# Designing a minibinder against a histidine phosphatase family protein

A lone tryptophan stands out among the many arginines of one site on a histidine phosphatase family protein from Solirubrobacterales. Here, a 91-residue minibinder was edited against this target, with each candidate built on the running best and compared with it.

Target sequence, possibly a single domain: MILLARHGETDDNRARRFQGRRNPPLNETGRAQARELAAGVRDERVVALYVSPLARAWETASIAGEVLGLEPLPDERLVEVDVGDWAGRLHDEVAAAEPQAYQDWVDADEEFRFPGGESIGEQHKRVAAAVEDIRAAVDGPALVVCHGGTIRAALLDALGSDALALRPANGSVHRLPACARRPRRPGAPVAGGDCV

Starting binder: SFTDLEEYYEIMWDVLSDPNITEEEAIEILKELMKQVFEENQLDEDDLEEQLEKLEELIREAYENNEDPDTKYEKVKEFFKKVMIKHPLID

A model of the two together, with the target as the first chain:
Amino acid sequence: MILLARHGETDDNRARRFQGRRNPPLNETGRAQARELAAGVRDERVVALYVSPLARAWETASIAGEVLGLEPLPDERLVEVDVGDWAGRLHDEVAAAEPQAYQDWVDADEEFRFPGGESIGEQHKRVAAAVEDIRAAVDGPALVVCHGGTIRAALLDALGSDALALRPANGSVHRLPACARRPRRPGAPVAGGDCV
Amino acid sequence: SFTDLEEYYEIMWDVLSDPNITEEEAIEILKELMKQVFEENQLDEDDLEEQLEKLEELIREAYENNEDPDTKYEKVKEFFKKVMIKHPLID
């Protein structure tokens, strides 16, 4: 079983600034969220802790690891999507300056590429590979501390394009289904409870 | 969490597949759901009124064209997804 956690808040999150591969630390709210995250997963009996090497995720995982008695294992495939030329710009500034490119992102599927950056599909491939390796390496619940885009990318195989609508809050935890079990509409046939 | 999406989609299907729910009732229920989505996902409230107007137009058109439940559901679901993606949580 894999639990996906989004890092705590940074000042770039508060400002609504694109981060991508930028490396800001947690703010005070973010550190509090990391402590709450750790308390919230204590009963999950986590046996392994994986983390994006970006500072905001690393700091979150370090706080959680102290509580859980686990050493964070970094995996570079878990880093946030490279937002390229948008890194460090406010969301509203990009929307105003490049309205068509911003709308293309809003309307996007896996083929969308951030200008000067990565595509959603490229992130999906590296994140899926990391998830597969973690599932093979760990007998028991694993906690993976990463980013909003990384969580959405990890859920693409299970949820399809519905994963792109997910809005993981800072410090939130999401259970990764073992397989694709979500129909396009409620009540459609789905493989029983867990996946096949 | 993806559990919140399940709840949103279940409400949409229950409303749009029920032959006893009128066009006006569907509009009322789904506009309240949109308000809930904005609040729970901390979306930009400045955008809410525009999205409520567009949602109402979409639902009226679907009912007036006598679209089947699956078609109405997919249209409404895709509209909610676009709204949520419009306010992405990319770091």
């Amino acid at each position: 079983m894999i639990l996906l956690a989004r890092h705590g808040e940074t000042d770039d999150n508060r400002a609504r600034r694109f981060q991508g591969r930028r490396n800001p630390p947690l703010n005070e709210t973010g550190r509090a969220q990391a402590r709450e995250l750790a308390a919230g997963v204590r009963d999950e009996r986590v046996v392994a802790l994986y983390v994006s090497p970006l500072a905001r995720a690393w700091e979150t995982a370090s706080i959680a690891g102290e509580v859980l008695g686990l050493e964070p294992l970094p995996d570079e495939r878990l880093v946030e999507v490279d937002v390229g030329d948008w890194a460090g710009r406010l969301h509203d500034e990009v929307a105003a300056a490049e309205p068509q490119a911003y709308q293309d992102w809003v309307d996007a599927d896996e083929e969308f590429r951030f200008p000067g950056g990565e595509s959603i599909g490229e992130q999906h491939k590296r994140v899926a590979a990391a998830v597969e390796d973690i599932r093979a390496a760990v007998d028991g619940p694993a906690l993976v501390v990463c980013h909003g885009g990384t969580i959405r990318a990890a859920l693409l195989d299970a949820l399809g394009s519905d994963a792109l609508a997910l809005r993981p809050a800072n410090g939130s935890v999401h259970r990764l289904p073992a397989c694709a079990r979500r129909p396009r509409r409620p009540g459609a046939p789905v493989a029983g409870g867990d996946c096949v | 969490s993806f559990t919140d999406l399940e709840e949103y989609y279940e409400i949409m299907w229950d409303v749009l597949s029920d032959p006893n729910i009128t066009e006006e009732e569907a509009i009322e229920i789904l506009k309240e759901l949109m308000k809930q989505v904005f609040e729970e996902n901390q979306l930009d409230e400045d955008d809410l009124e525009e999205q409520l107007e567009k949602l109402e137009e979409l639902i009226r058109e679907a009912y007036e064209n006598n679209e089947d439940p699956d078609t109405k559901y997919e249209k409404v679901k895709e509209f909610f997804k676009k709204v949520m993606i419009k306010h992405p949580l990319i770091d």

Nothing was measured in a lab: every structure and outcome was computed. The starting design could not be placed reliably on the target.

## F2L, L89I and I90Y

F2L, L89I and I90Y in the binder left predicted binding about as it was. All three replacements exchanged bulky, largely hydrophobic side chains in the terminal loops. The binder's position remained uncertain, and the starting design stayed the running best.

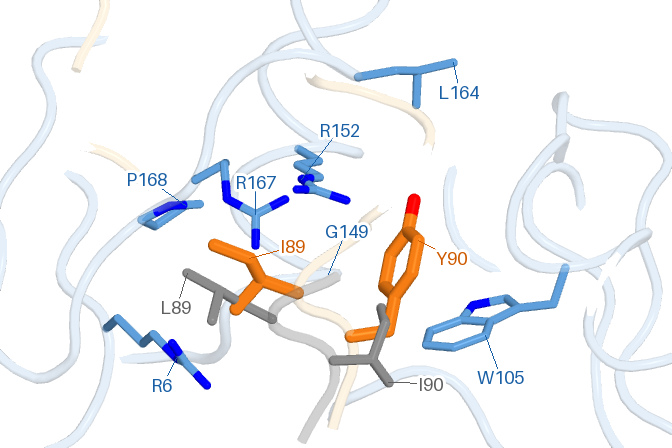
L89I and I90Y near target Arg6, Trp105, Arg152 and Arg167, with old side chains gray, new ones orange and target residues blue. Only one of the repeated predictions is pictured each time, with dashes for its possible hydrogen bonds; the description keeps to bonds found in a majority of the models.

## F2Q, Y9M and D70Y

Next came F2Q, Y9M and D70Y, and the result was a looser predicted binder than the running best. The candidate removed aromatic rings from the N-terminal loop and first helix and added one to the fourth helix. There were no dependable contacts to explain the decline.

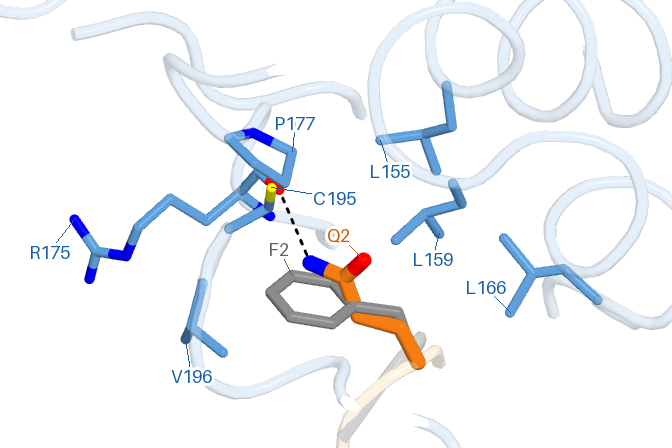
F2Q with target Leu159, Leu166, Arg175 and Pro177.

## S1L and Y9R

For the S1L and Y9R variant, predicted affinity fell. The binder's first residue became hydrophobic and its first helix gained a positive charge, but it still found no settled position, so the cause was unclear.

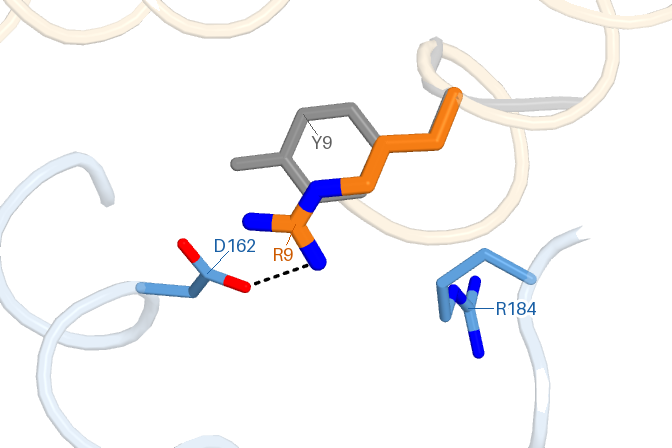
Y9R near target Asp162 and Arg184, with the old binder overlaid on the new pose.

## L43Q, Y73F and K86F

L43Q, Y73F and K86F weakened modelled binding. A binder loop became more polar, while the fourth helix lost a hydroxyl and a charge. The docking remained too uncertain to suggest a reason.

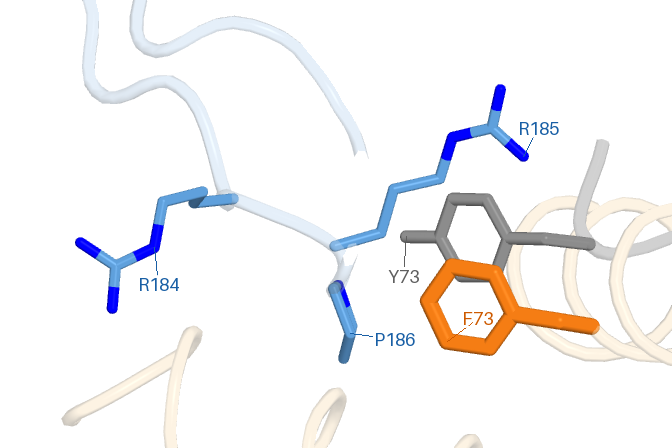
Y73F beside target Arg184, Arg185 and Pro186.

## P88E and D91S

With P88E and D91S under evaluation, the model expected a looser binder. These replacements removed a rigid proline from the C-terminal tail and moved an acidic side chain back from its tip. No reliable interface emerged, and the starting design was retained.

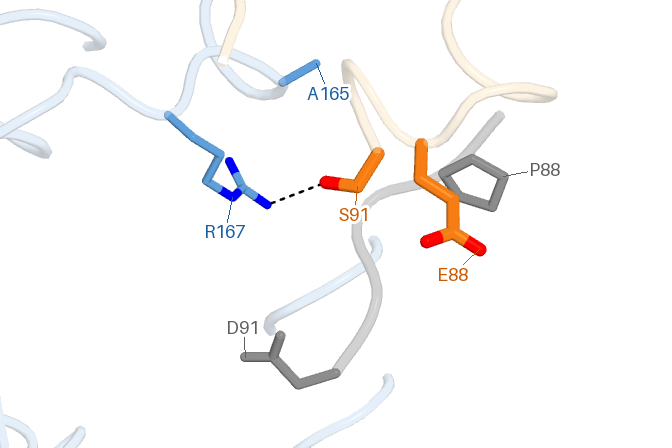
P88E and D91S with target Ala165 and Arg167, the old binder overlaid on the new pose.

## F2V, T3I and K81R

For the F2V, T3I and K81R variant, predicted affinity rose sharply, and the binder took up a well-defined position. Its Val2 nestled against target Leu3, Glu44 and the strand running from Val173 to Arg175. Binder Ile3 rested on His174 and formed backbone-to-backbone hydrogen bonds with Val173 and Arg175. Arg81, in the binder's fourth helix, only grazed target Asp162 and Ala165.

Valine and isoleucine are β-branched and favor an extended backbone, which plausibly suited pairing with a target strand. No replacement was tested alone, however, so the credit stayed shared. All three were carried forward.

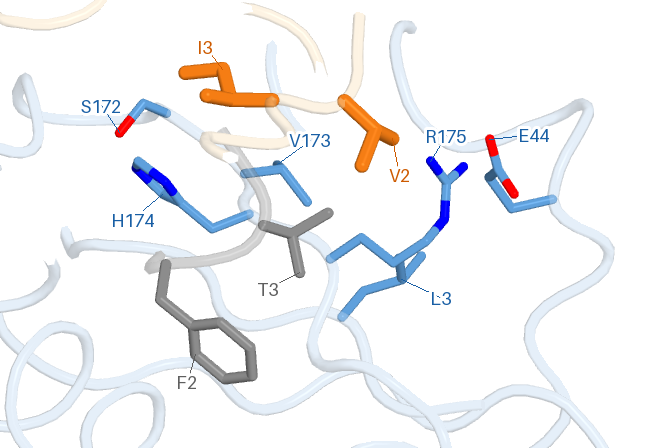
F2V and T3I along target Val173, His174 and Arg175, with the old binder overlaid on the new pose.

## V2I, I3S and L89F

V2I, I3S and L89F greatly weakened predicted binding, and the defined pose disappeared. The candidate altered both binder residues on the target strand, along with Leu89, which had lain against target Gly148, Arg152 and Arg167. With both ends of the binder changed, no single replacement could be blamed.

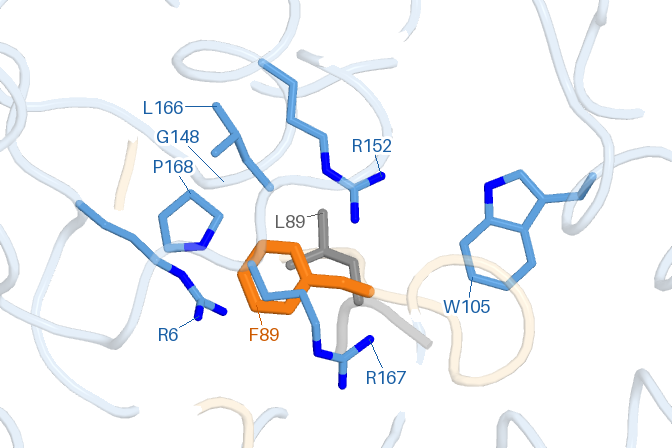
L89F among target Arg6, Trp105, Gly148, Arg152 and Arg167.

## I3S and R81K

Pairing I3S with R81K gave a far looser predicted binder, again without a trustworthy pose. Binder Arg81 had made only marginal contact, and lysine kept its charge, so the loss of Ile3 was the likelier cause. Serine can make the same backbone hydrogen bonds, but it offers little surface to target His174 and favors a strand less.

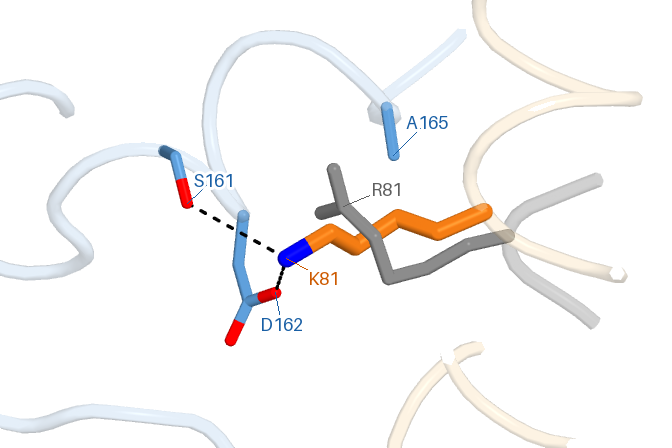
R81K near target Ser161, Asp162 and Ala165.

## L5G and L89V

For the L5G and L89V variant, modelled affinity rose. In the binder's first helix, Leu5 had touched target Leu159, Asp162 and Leu166, whereas glycine made no lasting contact. In the tail, Val89 stayed against Arg152 and Arg167 but no longer reached Gly148.

The new contacts lay elsewhere: binder Tyr8 met target Leu166, Lys77 met Asp162, and Met84 met Ala165, although Tyr9 lost its hydrogen bond to Asp162. Trimming side chains may have let the helices settle differently. The pair joined the running best, their separate effects unknown.

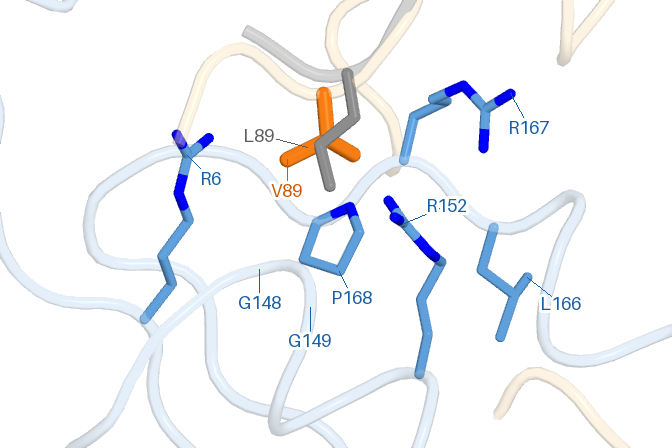
L89V with target Gly148, Arg152 and Arg167.

## N41A and V89I

N41A and V89I sharply weakened predicted binding. Asn41, in the binder's second helix, had hydrogen-bonded to the backbone of target Arg167; alanine kept the contact but could not supply that bond. Binder Ile89 made a backbone hydrogen bond to Arg152 in place of valine's packing, and neighboring Ile90 shifted from target Arg16 and His91 to Phe18. Either the missing amide or the displaced tail could have been responsible.

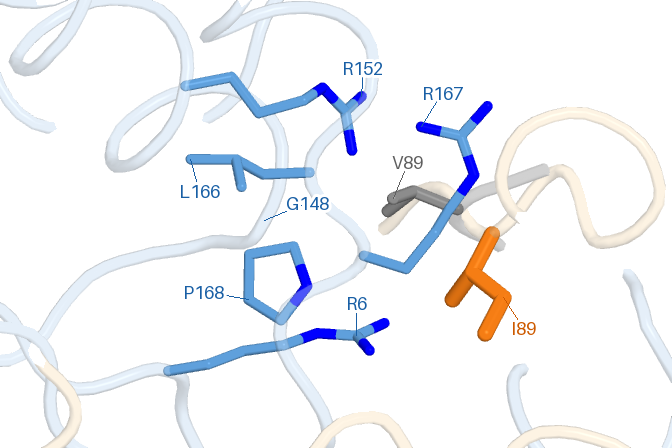
V89I near target Arg6, Arg152 and Arg167.

## V89F

Evaluated alone, V89F produced a tighter predicted binder. Valine had reached only target Arg152 and Arg167, while phenylalanine also met Arg6, Trp105, Gly148 and Pro168. A flat aromatic ring can lie against tryptophan, proline and the faces of arginine side chains, so it probably filled this pocket better.

The surroundings adjusted too. Binder Asp91 gave up a salt bridge with target Arg6 and gained hydrogen bonds to Asn13 and Gly20, while Tyr9 picked up Leu159. Phe89 was carried forward. Its earlier appearance, alongside V2I and I3S, showed how companions can hide a useful replacement.

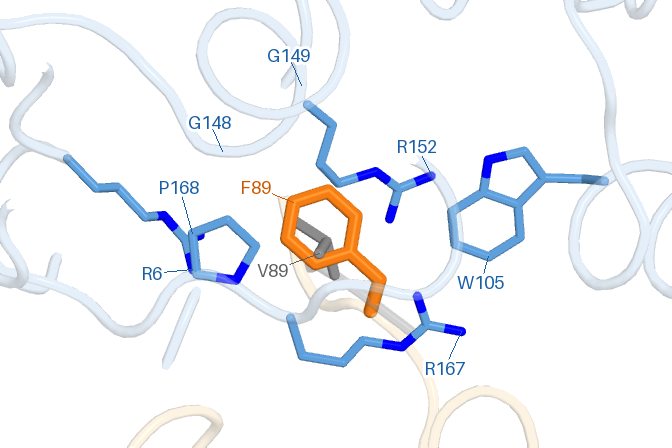
V89F among target Arg6, Trp105, Gly148, Arg152, Arg167 and Pro168.

## D4E, Q42M and I90L

For the D4E, Q42M and I90L variant, predicted affinity dropped steeply and the binder's placement became uncertain. Among these loop residues, Asp4 had brushed target Arg175 and Gln42 had leaned on Ala169. Ile90 had been more involved, touching Asn13, Arg16 and His91 and hydrogen-bonding to Arg6 through its backbone. Leucine's different branching may have fitted poorly, but that replacement was not isolated.

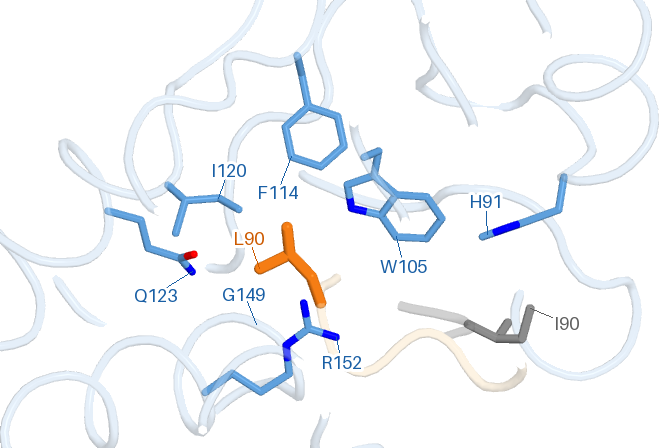
I90L near target His91, Trp105 and Arg152, with the variant overlaid on the earlier design's pose.

## I3S and I85R

I3S and I85R weakened modelled binding drastically, leaving no dependable pose. Besides removing the isoleucine on the target strand, the candidate put a charge where binder Ile85, in the fourth helix, had touched nonpolar target Val106 and Ala165. Both could have hurt, though every candidate carrying Ser3 had lost its pose.

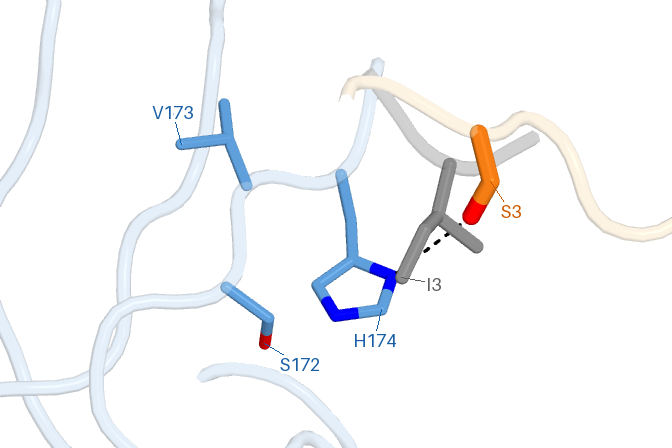
I3S beside target Ser172, Val173 and His174.

## W13Y, M84Q and F89L

The combination of W13Y, M84Q and F89L was predicted to bind much more loosely. In the binder's first helix, Trp13 had rested on target Arg185, while tyrosine only skimmed Arg184. Polar Gln84 scarcely engaged target Ala165 and Leu166, where methionine had sat. Leu89 kept Gly148, Arg152 and Arg167 but lost Arg6, Trp105 and Pro168. Packing thinned at all three positions, which probably outweighed new backbone hydrogen bonding between binder Glu40 and target Ala169.

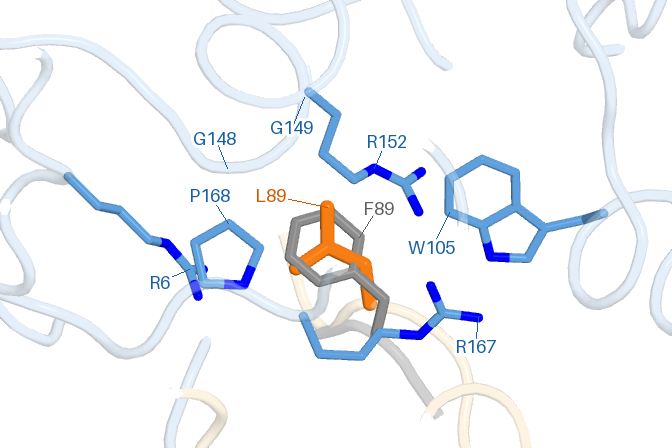
F89L with target Arg6, Trp105, Gly148, Arg152 and Pro168.

## P88R

For the P88R variant, predicted affinity fell a long way. Proline in the binder's tail had only lightly touched target Arg16, Tyr102 and Arg167. Arginine added hydrogen bonds with Leu164 and Arg167, but brought a positive charge close to target Arg152. Binder Phe89 also slipped off Gly148, and Asn41 lost its bond to Arg167. Repulsion and the loss of proline's stiffness were both plausible causes.

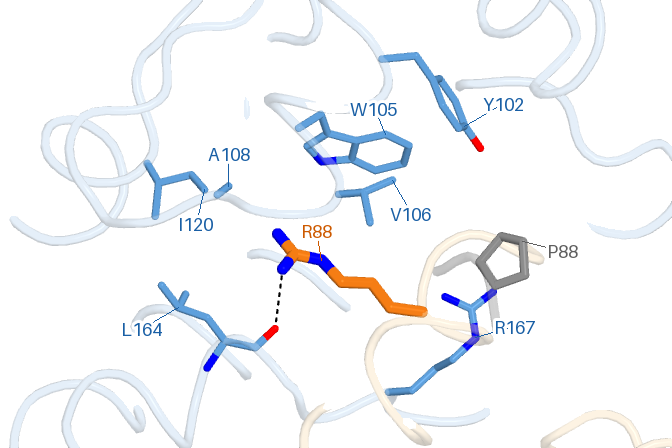
P88R with target Tyr102, Trp105, Leu164 and Arg167.

## N41F

N41F in the binder greatly weakened predicted binding. The ring spread across target Leu166, Arg167 and His174, but it could not replace asparagine's hydrogen bond to the Arg167 backbone, and binder Tyr8 lost contact with Leu166. Together with the earlier alanine candidate, this suggested that the polar bond mattered more here than added surface.

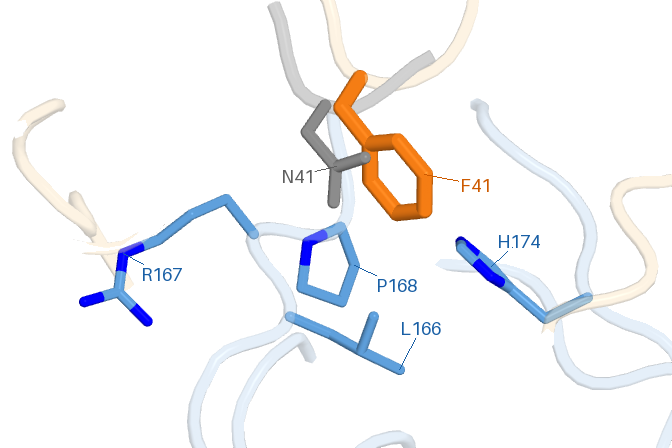
N41F beside target Leu166, Arg167, Pro168 and His174.

## The design overall

The best design was the V89F candidate, which differed from the start by F2V, T3I, L5G, K81R and L89F. It had a confidently modelled interface and far stronger predicted binding than the starting design.

Final binder: SVIDGEEYYEIMWDVLSDPNITEEEAIEILKELMKQVFEENQLDEDDLEEQLEKLEELIREAYENNEDPDTKYEKVKEFFRKVMIKHPFID

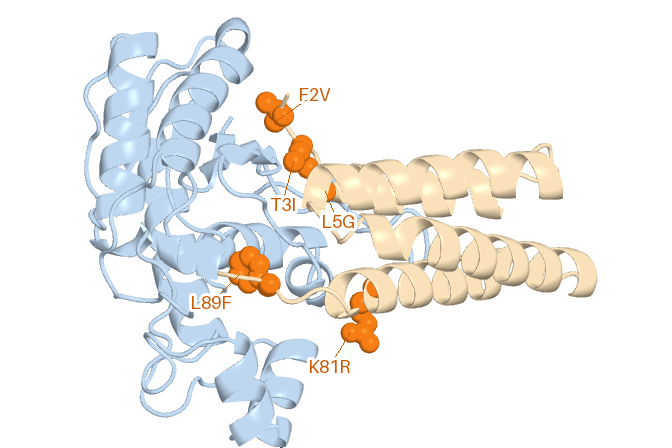
The final complex, with the target pale blue, the binder pale orange and side chains that differ from the start as orange spheres.

## What this target wants

The predictions favored a binder held at both ends. At the N-terminus, they favored β-branched hydrophobic residues, Val2 and Ile3, along the target's Val173 to Arg175 strand. At the C-terminus, they favored an aromatic Phe89 between target Trp105 and the nearby arginines, flanked by Pro88 and Ile90.

In between, the favored design used Asn41's amide to bond with the backbone of target Arg167. Nonpolar Met84 and Ile85 covered the patch around Ala165, Trp13 lay on Arg185, and Lys77 formed a salt bridge with Asp162, though none of these four was tested alone. Position 5 needed no side chain.

The predictions argued most directly against arginine at binder position 88, near target Arg152, and against phenylalanine in place of Asn41. Serine at position 3 also looked worth avoiding, although it was only ever tried with other replacements.